Reading a Designed Minibinder Against an Acyl Carrier Protein, Swap by Swap

The target is an acyl carrier protein from Pseudobutyrivibrio, a small helical protein that carries growing fatty acyl chains on a cofactor attached to a conserved serine. The sequence shown may be one domain of it.

Target sequence: MAACNYIYEMVEVGKMTILERLKNVLMNNYNVAEELFDGNTSFVDDLHLDSLELLEMILTIEDEFDITIPEEKVESITTINELVSVIENAEVAG

The site in question runs along the target's helices and nearby loops. It mixes two surfaces. One is greasy, built from Leu52, Leu55 and Leu59. The other is strongly acidic, with Asp50, Glu53, Glu56, Glu62, Asp63, Asp66, Glu71, Glu72 and Glu75 around those leucines. A partner here has to deal with oil and negative charge at once.

The binder is a 75-residue minibinder that meets this site with its second and third helices.

Starting binder sequence: SIEALLSPGERPAYRPRMRRKQRKIDKLAAPLLEVFAALRKFAEANGLSGKQLRRLARAAFEVHKLGKAEIMAMP

The predicted pose of the binder on its target:
Amino acid sequence: MAACNYIYEMVEVGKMTILERLKNVLMNNYNVAEELFDGNTSFVDDLHLDSLELLEMILTIEDEFDITIPEEKVESITTINELVSVIENAEVAG
Amino acid sequence: SIEALLSPGERPAYRPRMRRKQRKIDKLAAPLLEVFAALRKFAEANGLSGKQLRRLARAAFEVHKLGKAEIMAMP
Repeated sequence: MAACNYIYEMVEVGKMTILERLKNVLMNNYNVAEELFDGNTSFVDDLHLDSLELLEMILTIEDEFDITIPEEKVESITTINELVSVIENAEVAG
Repeated sequence: SIEALLSPGERPAYRPRMRRKQRKIDKLAAPLLEVFAALRKFAEANGLSGKQLRRLARAAFEVHKLGKAEIMAMP
């Protein structure tokens, strides 16, 4: 009973950790107000990142999560939800 | 529409220099993505680790960041 709960909780914490870590990175590096931290928040339209700032954000995320985001996926990353999904897929795969 | 009621000078003139600089900065991103793709192919061909690839990508970004600084310094 307890061992099964720990395994389930470890998976849940992993997803919550990704979201919380991403939030911290964005708030610390890009002056993102917490109330603007919404899954549908657009990096360009709402946070006003230019294209190089977006790419710098991607590099920072790769370092924080120890992942590599393929450049063809970078162009599709428009919102916080999309970035979380890319991170989740990259960490699960490996 | 509200845009039709606004004078052209208020919207484009209010931030025309930053919009021009923003477009130039945005044009730097596409070449950088091409460099990232080339660096990934280089890393695959030579067996570089993900960490080594990210170090190369960061170096390439830092070079392009100088281009952004030059655009921002333009009158």

Nothing described here has been made or tested in a lab: the structures are modelled, and so is every effect on binding. Each design is compared with the incumbent, the best design so far, and replaces it only if it is predicted to do better.

The first design carries F61L. In the incumbent, the binder's Phe61, on helix 3, lies against the target's Leu52, Glu56 and Leu59. Against the incumbent, F61L is predicted to leave a poorer binder, so Phe61 stays. The model can't settle on a docked position it trusts, so there are no new contacts to read and the cause stays open.

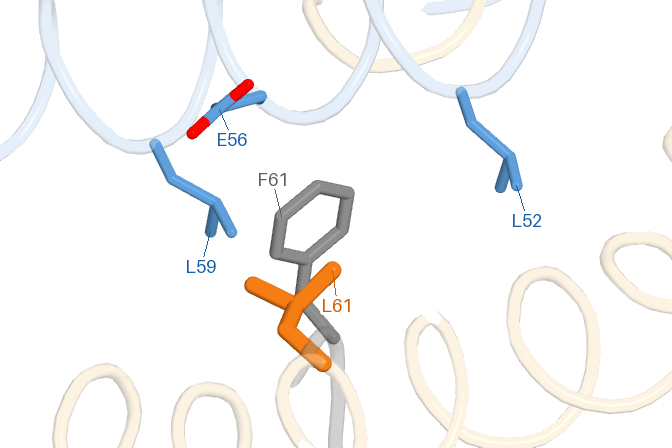
F61L, with the old side chain in gray, the new one in orange and the target's Leu52, Glu56 and Leu59 in blue. The close-ups each come from a single predicted structure, whose polar contacts are dashed; a bond that most other predictions lack is treated as absent in the text.

The next design pairs I25V with A29L, both on helix 2. The binder's Ile25 touches Asp50 and Leu52 of the target, while its Ala29 sits against Ser51. If I had to sum up the predicted effect of I25V and A29L in a word, it'd be worse, and the incumbent stays. Again the model gives no trustworthy docked position. The extra bulk at 29 may crowd the helix, but the pair can't say which swap matters.

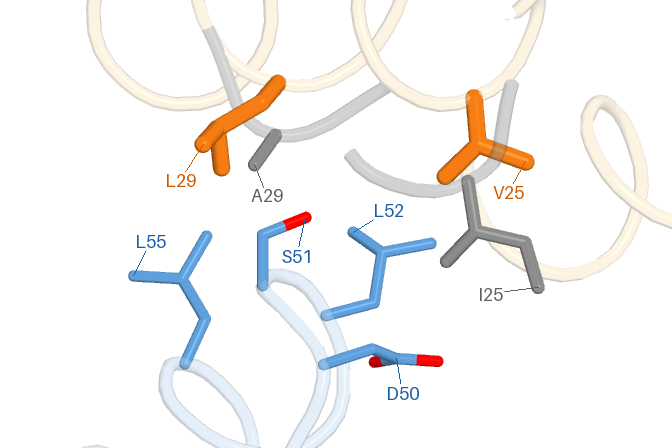
I25V and A29L, beside the target's Asp50, Ser51, Leu52 and Leu55.

Now L28G and F61Y come together. The binder's Leu28, on helix 2, presses on the target's Leu52, and Phe61 covers Leu52, Glu56 and Leu59. The modelled verdict on L28G with F61Y is a binder likely much looser than the incumbent, which is kept. No reliable docked position emerges. Glycine has no side chain to offer Leu52, and it also loosens helices, so L28G may well contribute, though the share owed to F61Y is unknown.

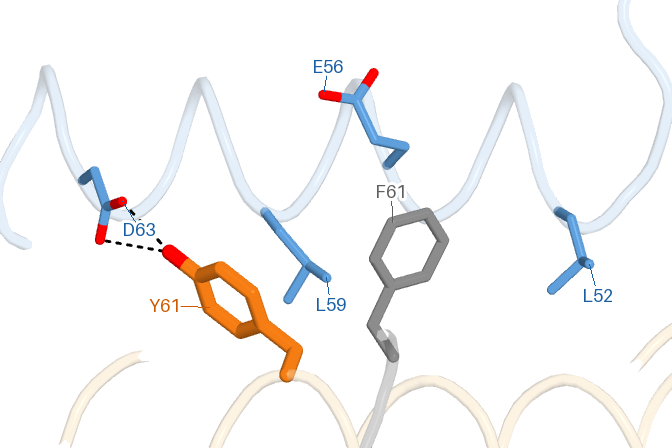
F61Y, with the target's Leu52, Glu56, Leu59 and Asp63.

The next design is A57K. The binder's Ala57, on helix 3, only grazes the target's Leu59. With A57K, this binder is predicted to grip the target better, and it becomes the incumbent. Lys57 now rests more fully on Leu59 and forms a salt bridge with Glu62. The likely reason is that a long, positively charged side chain suits a spot where a leucine neighbors an acid.

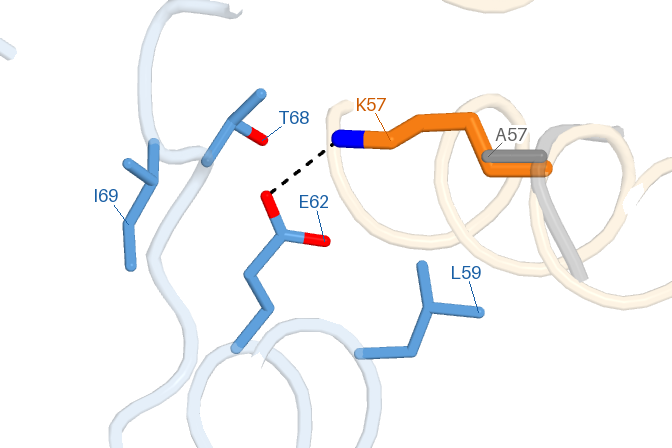
A57K, with the target's Leu59, Glu62, Thr68 and Ile69.

At the start of helix 2, the binder's Gln22 makes only slight contact with the target's Asp50. The swap is Q22K. Q22K probably makes no difference to binding, by the model's estimate, and the incumbent stays. Lys22 makes only a glancing contact with Val44 and no salt bridge with Asp50. A charge that finds no partner probably adds little.

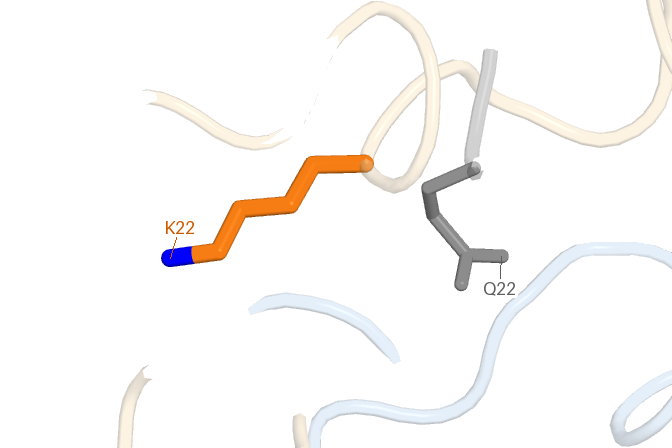
Q22K, where no target residue is close enough to be drawn.

A37K changes the middle of helix 2. The binder's Ala37 lies against the target's Glu71, and its backbone hydrogen-bonds to that residue. Against the incumbent, A37K is predicted to leave the binder about as good as before, so Ala37 is kept. Lys37 still touches Glu71 but forms no salt bridge with it, and the backbone bond is gone. Arg40 of the binder gains a salt bridge with Glu72, which may offset that loss.

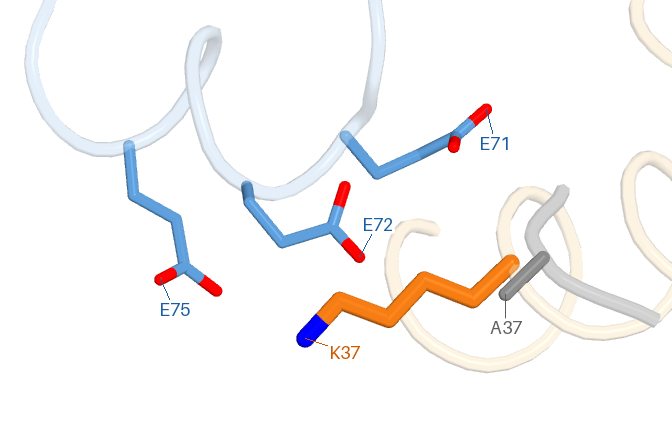
A37K, with the target's Glu71, Glu72 and Glu75.

R40Q and H64R arrive together. The binder's Arg40, near the end of helix 2, contacts the target's Glu71 and pairs with its charge. His64, on helix 3, just brushes Leu52. If I had to sum up the predicted effect of R40Q with H64R, it'd be much worse, and neither is carried forward. Gln40 only skims Pro70 and Glu71, and Arg64 does no more than His64 did. Losing the positive charge at 40 is a plausible cause, even though Lys57 picks up a salt bridge with Glu71, but the pair leaves some doubt.

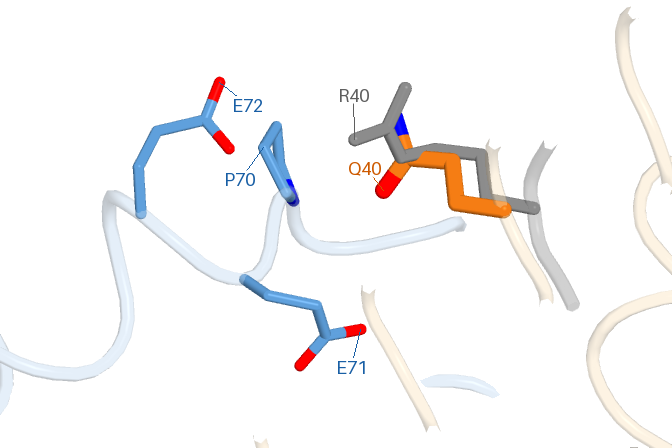
R40Q, with the target's Pro70, Glu71 and Glu72.

Position 22 returns with Q22E, which puts a negative charge where Gln22 lightly meets the target's Asp50. The model rates Q22E as likely on par with the incumbent, which stays in place. Glu22 has no lasting contact with the target. Elsewhere, the binder's Asp26 loses its hydrogen bond to the backbone of Ser51, and Lys68 loses its salt bridge with Glu53. The contacts alone would suggest a cost, so they don't explain the tie.

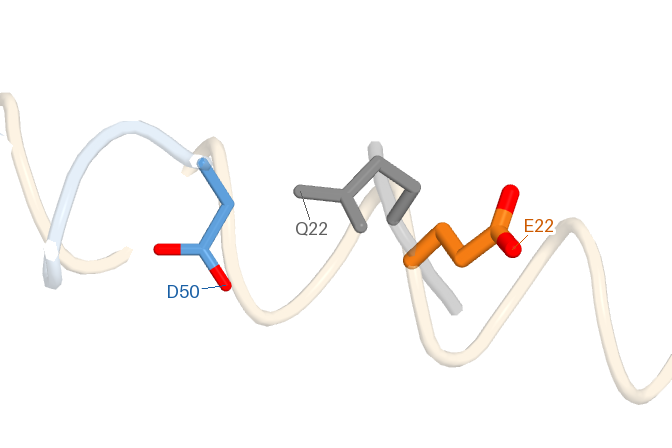
Q22E, with the target's Asp50.

L53S and R58K both sit on helix 3. The binder's Leu53 lightly touches the target's Thr68, while Arg58 lies along Leu59 and forms a salt bridge with Asp63. With L53S and R58K, this binder is predicted to grip the target about the same, and the incumbent remains. Ser53 reaches nothing steadily. Lys58 gives up Leu59 but keeps the salt bridge with Asp63, and that preserved charge may be why little changes.

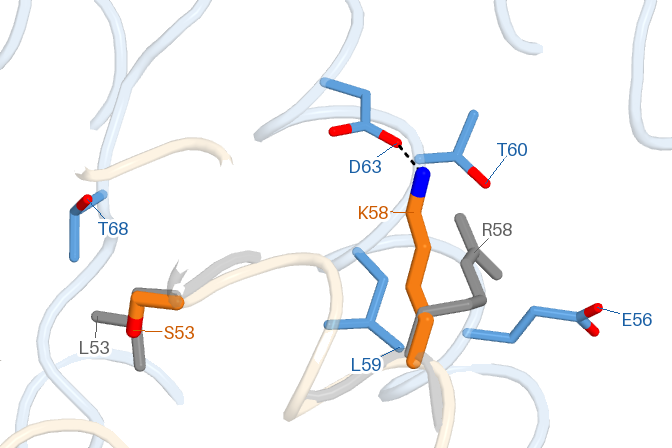
R58K and L53S, with the target's Glu56, Leu59, Thr60, Asp63 and Thr68.

The next design combines D26S with R58F. The binder's Asp26, on helix 2, hydrogen-bonds to both the side chain and the backbone of the target's Ser51. Arg58 has the contacts just described. D26S with R58F probably impairs binding, the model suggests, so both original residues stay. Ser26 only skims Ser51, Phe58 touches Leu59 and Asp63 without a salt bridge, and the whole pose shifts. An aromatic ring can't answer Asp63's charge, which may be part of the cause, as may the lost hydrogen bonds. The two can't be separated.

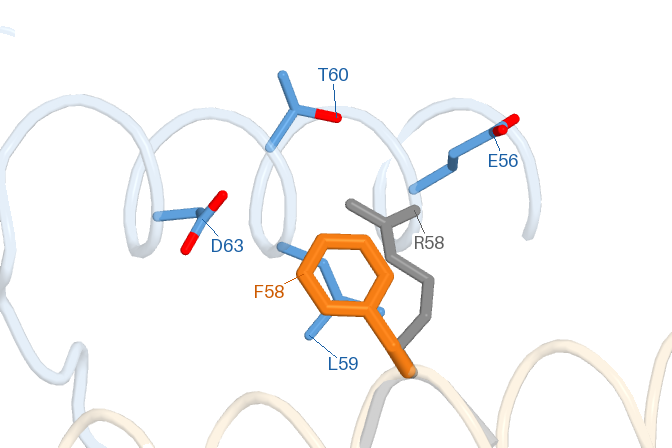
R58F, with the target's Glu56, Leu59, Thr60 and Asp63.

R54E reverses a charge on helix 3. The binder's Arg54 touches the target's Glu62, Asp66 and Ile67, forms salt bridges with Asp63 and Asp66, and hydrogen-bonds to the backbone of Ile67. Against the incumbent, R54E is predicted to leave a far poorer binder, and Arg54 stays. The model finds no docked position it can trust. The likely reason is simple: a glutamate here would face a cluster of acids and be repelled.

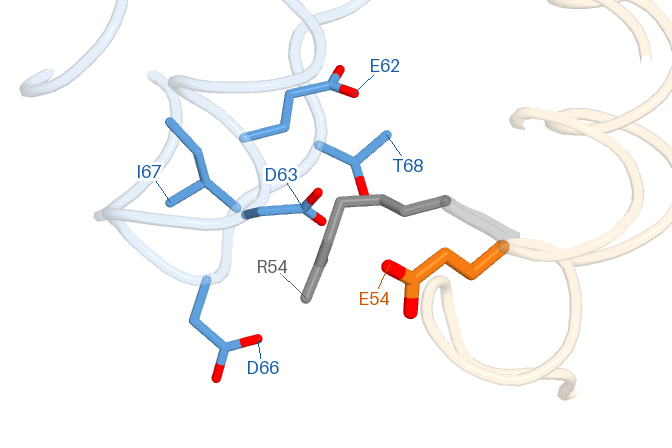
R54E, with the target's Glu62, Asp63, Asp66, Ile67 and Thr68.

K68Q removes a charge further along helix 3. The binder's Lys68 forms salt bridges with the target's Asp50 and Glu53 and rests on Leu52. If I had to sum up K68Q in a word, it'd be neutral, as far as the model can tell, and the incumbent is unchanged. Gln68 gives up the salt bridges but stays on Leu52, and the binder's His64 now settles there too. That retained greasy contact may make up for the missing charge.

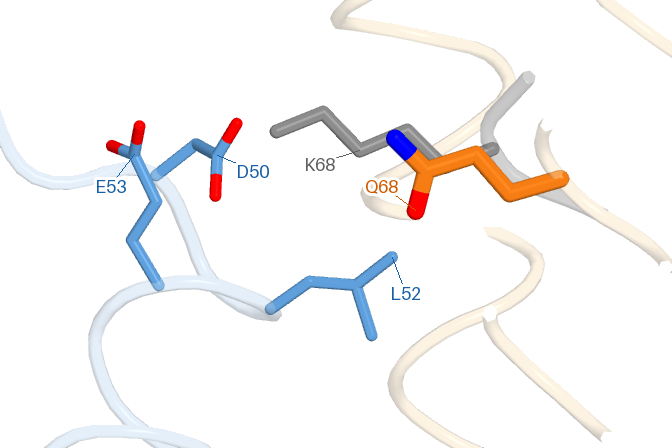
K68Q, with the target's Asp50, Leu52 and Glu53.

A29P places a proline within helix 2, where the binder's Ala29 sits against the target's Ser51. The model's call on A29P is a binder likely looser than the incumbent, so Ala29 remains. Pro29 leans on Leu55 instead, the pose shifts, and Asp26 loses its hydrogen bond to the backbone of Ser51. Leu28 trades Leu52 for Glu75. Proline fits poorly inside a helix, which probably accounts for some of this disturbance.

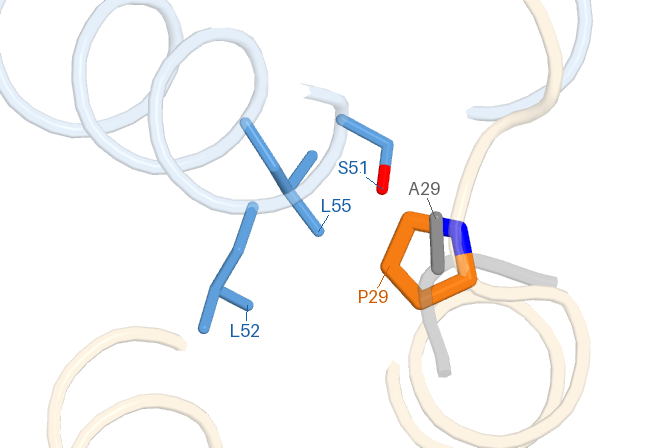
A29P, with the target's Ser51, Leu52 and Leu55.

Two greasy residues on helix 2 change together in L32I and L33M. The binder's Leu32 covers the target's Leu55, and Leu33 touches Leu55, Glu71 and Val74. With L32I and L33M, this binder is expected to grip the target about as well as before, and the incumbent stays. Ile32 reaches Leu52 as well as Leu55, and Met33 keeps all of Leu33's contacts. Exchanging one greasy side chain for another of similar size probably asks little of this surface.

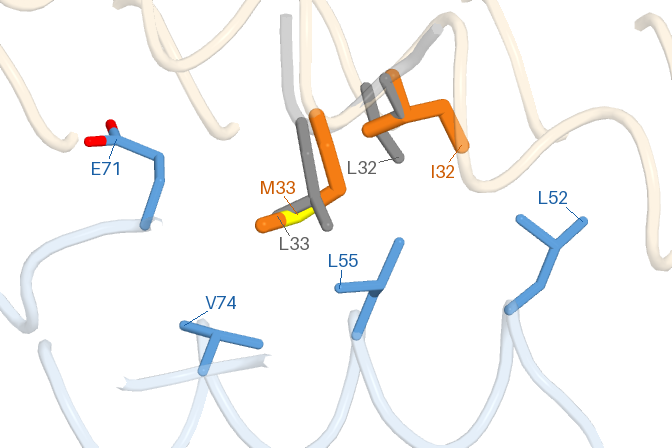
L33M and L32I, with the target's Leu52, Leu55, Glu71 and Val74.

I25K puts a charged side chain near the start of helix 2, where the binder's Ile25 rests on the target's Leu52. I25K probably makes no difference to binding, according to the model, and Ile25 is retained. Lys25 leaves Leu52 and hydrogen-bonds to the backbone of Glu75. Nearby, Leu28 gains contact with Asp50, while Phe36 loses Glu71 and Lys68 loses its salt bridge with Glu53. These gains and losses may roughly cancel.

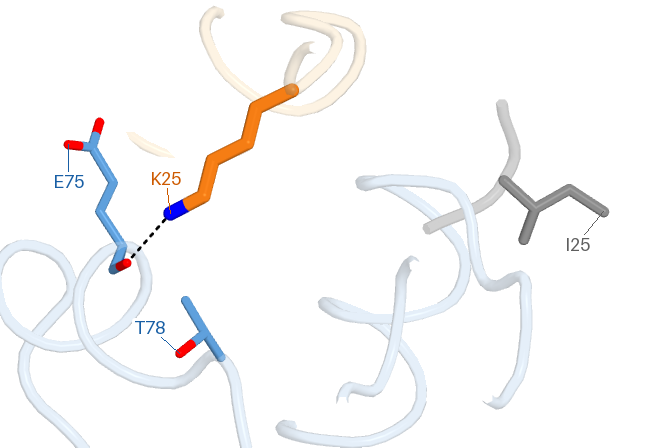
I25K, with the target's Glu75 and Thr78.

S1N joins F61L in the next design. The binder's Ser1, in the loop at the chain's start, has no steady contact with the target, while Phe61 covers Leu52, Glu56 and Leu59. Against the incumbent, S1N with F61L is predicted to leave a better binder, and the pair is carried forward. Asn1 still touches nothing steadily. Leu61 keeps Glu56 and Leu59 but gives up Leu52, which His64 now covers. F61L alone was predicted to hurt the starting design, which had Ala57 rather than Lys57. The surroundings may therefore matter, but the contacts don't settle it, and neither swap can claim the credit.

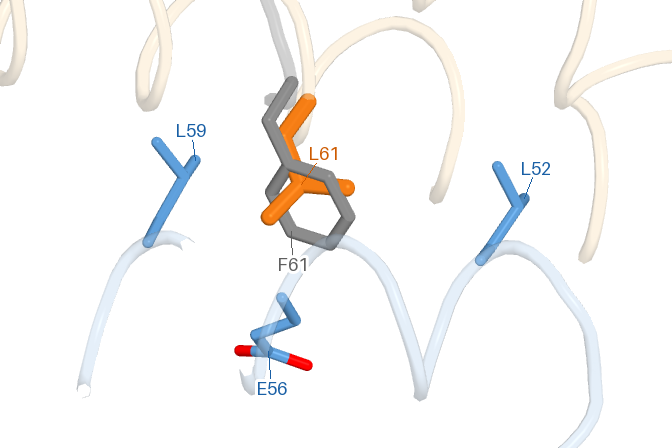
F61L, with the target's Leu52, Glu56 and Leu59.

F36W enlarges an aromatic side chain on helix 2. The binder's Phe36 sits against the target's Leu59 and Glu71. If I had to sum up the predicted effect of F36W in a word, it'd be better, and it becomes part of the incumbent. Trp36 keeps both contacts and adds Leu55, though Leu33 loses Val74. The larger aromatic surface probably covers more of the greasy patch.

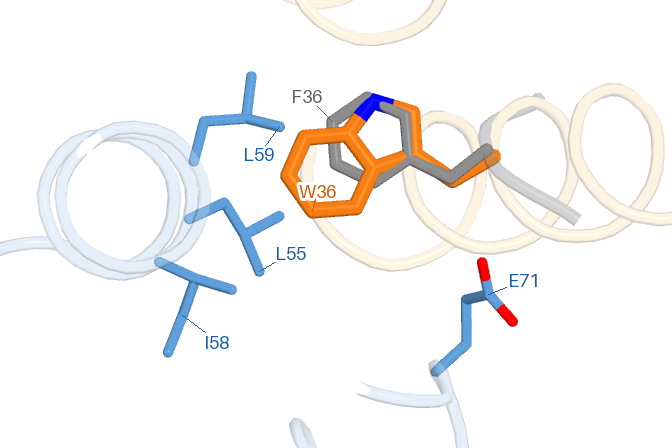
F36W, with the target's Leu55, Ile58, Leu59 and Glu71.

The same position then takes W36L. The binder's Trp36 covers the target's Leu55, Leu59 and Glu71. The model reads W36L as likely looser than the incumbent, and Trp36 is kept. Leu36 holds on to Glu71 only, and Asp26 loses some of its contact with Ser51. The smaller side chain probably leaves Leu55 and Leu59 less well covered.

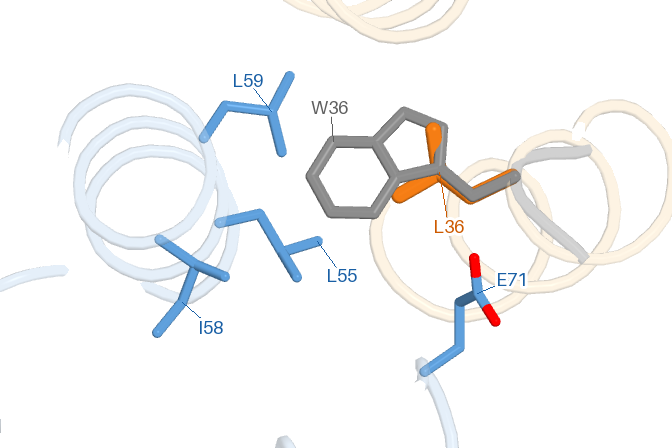
W36L, with the target's Leu55, Ile58, Leu59 and Glu71.

The best design overall is therefore the one carrying A57K, S1N, F61L and F36W, and it is predicted to bind far better than the starting binder.

Best binder sequence: NIEALLSPGERPAYRPRMRRKQRKIDKLAAPLLEVWAALRKFAEANGLSGKQLRRLKRAALEVHKLGKAEIMAMP

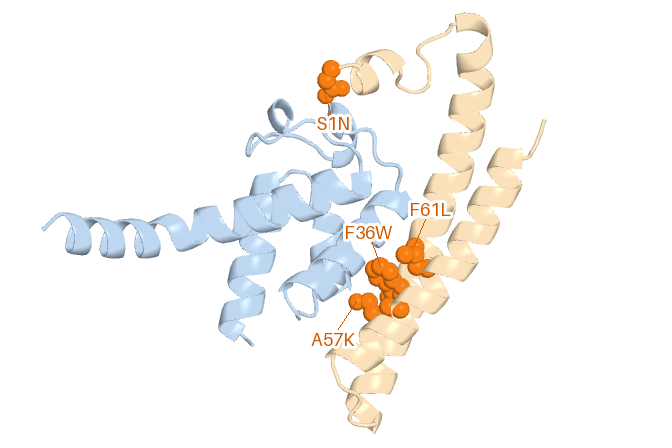
The whole complex, with the target in pale blue, the binder in pale orange and the side chains that differ from the start as orange spheres.

What does this target want from a binder? The predictions favor a greasy strip on helix 2 flanked by positive charge. Leu28, Leu32, Leu33 and Trp36 cover the target's leucines. Position 36 rewards a large aromatic: tryptophan is predicted to beat both phenylalanine and leucine. Positions 32 and 33 seem to accept other greasy side chains of similar size. Position 28 probably needs a real side chain, though its glycine was tried only alongside F61Y. Position 29 looks best left small, and proline there is best avoided.

On helix 3, the predictions favor basic residues facing the acids. Arg54 should not become acidic, and Lys57 helps by meeting both Leu59 and Glu62. Position 58 appears to accept lysine as well as arginine, while phenylalanine fared worse in a pair. Arg40, at the end of helix 2, also looks valuable, with the same caution about paired swaps. Position 61 depends on its setting, so leucine there is worth judging only in the full design.

Positive charge is not a cure-all, however. Added lysines at 22, 25 and 37 are predicted to gain nothing, and Lys68 can lose its charge without clear harm. A charge seems most useful where it finds an acidic partner and the greasy contacts around it stay intact.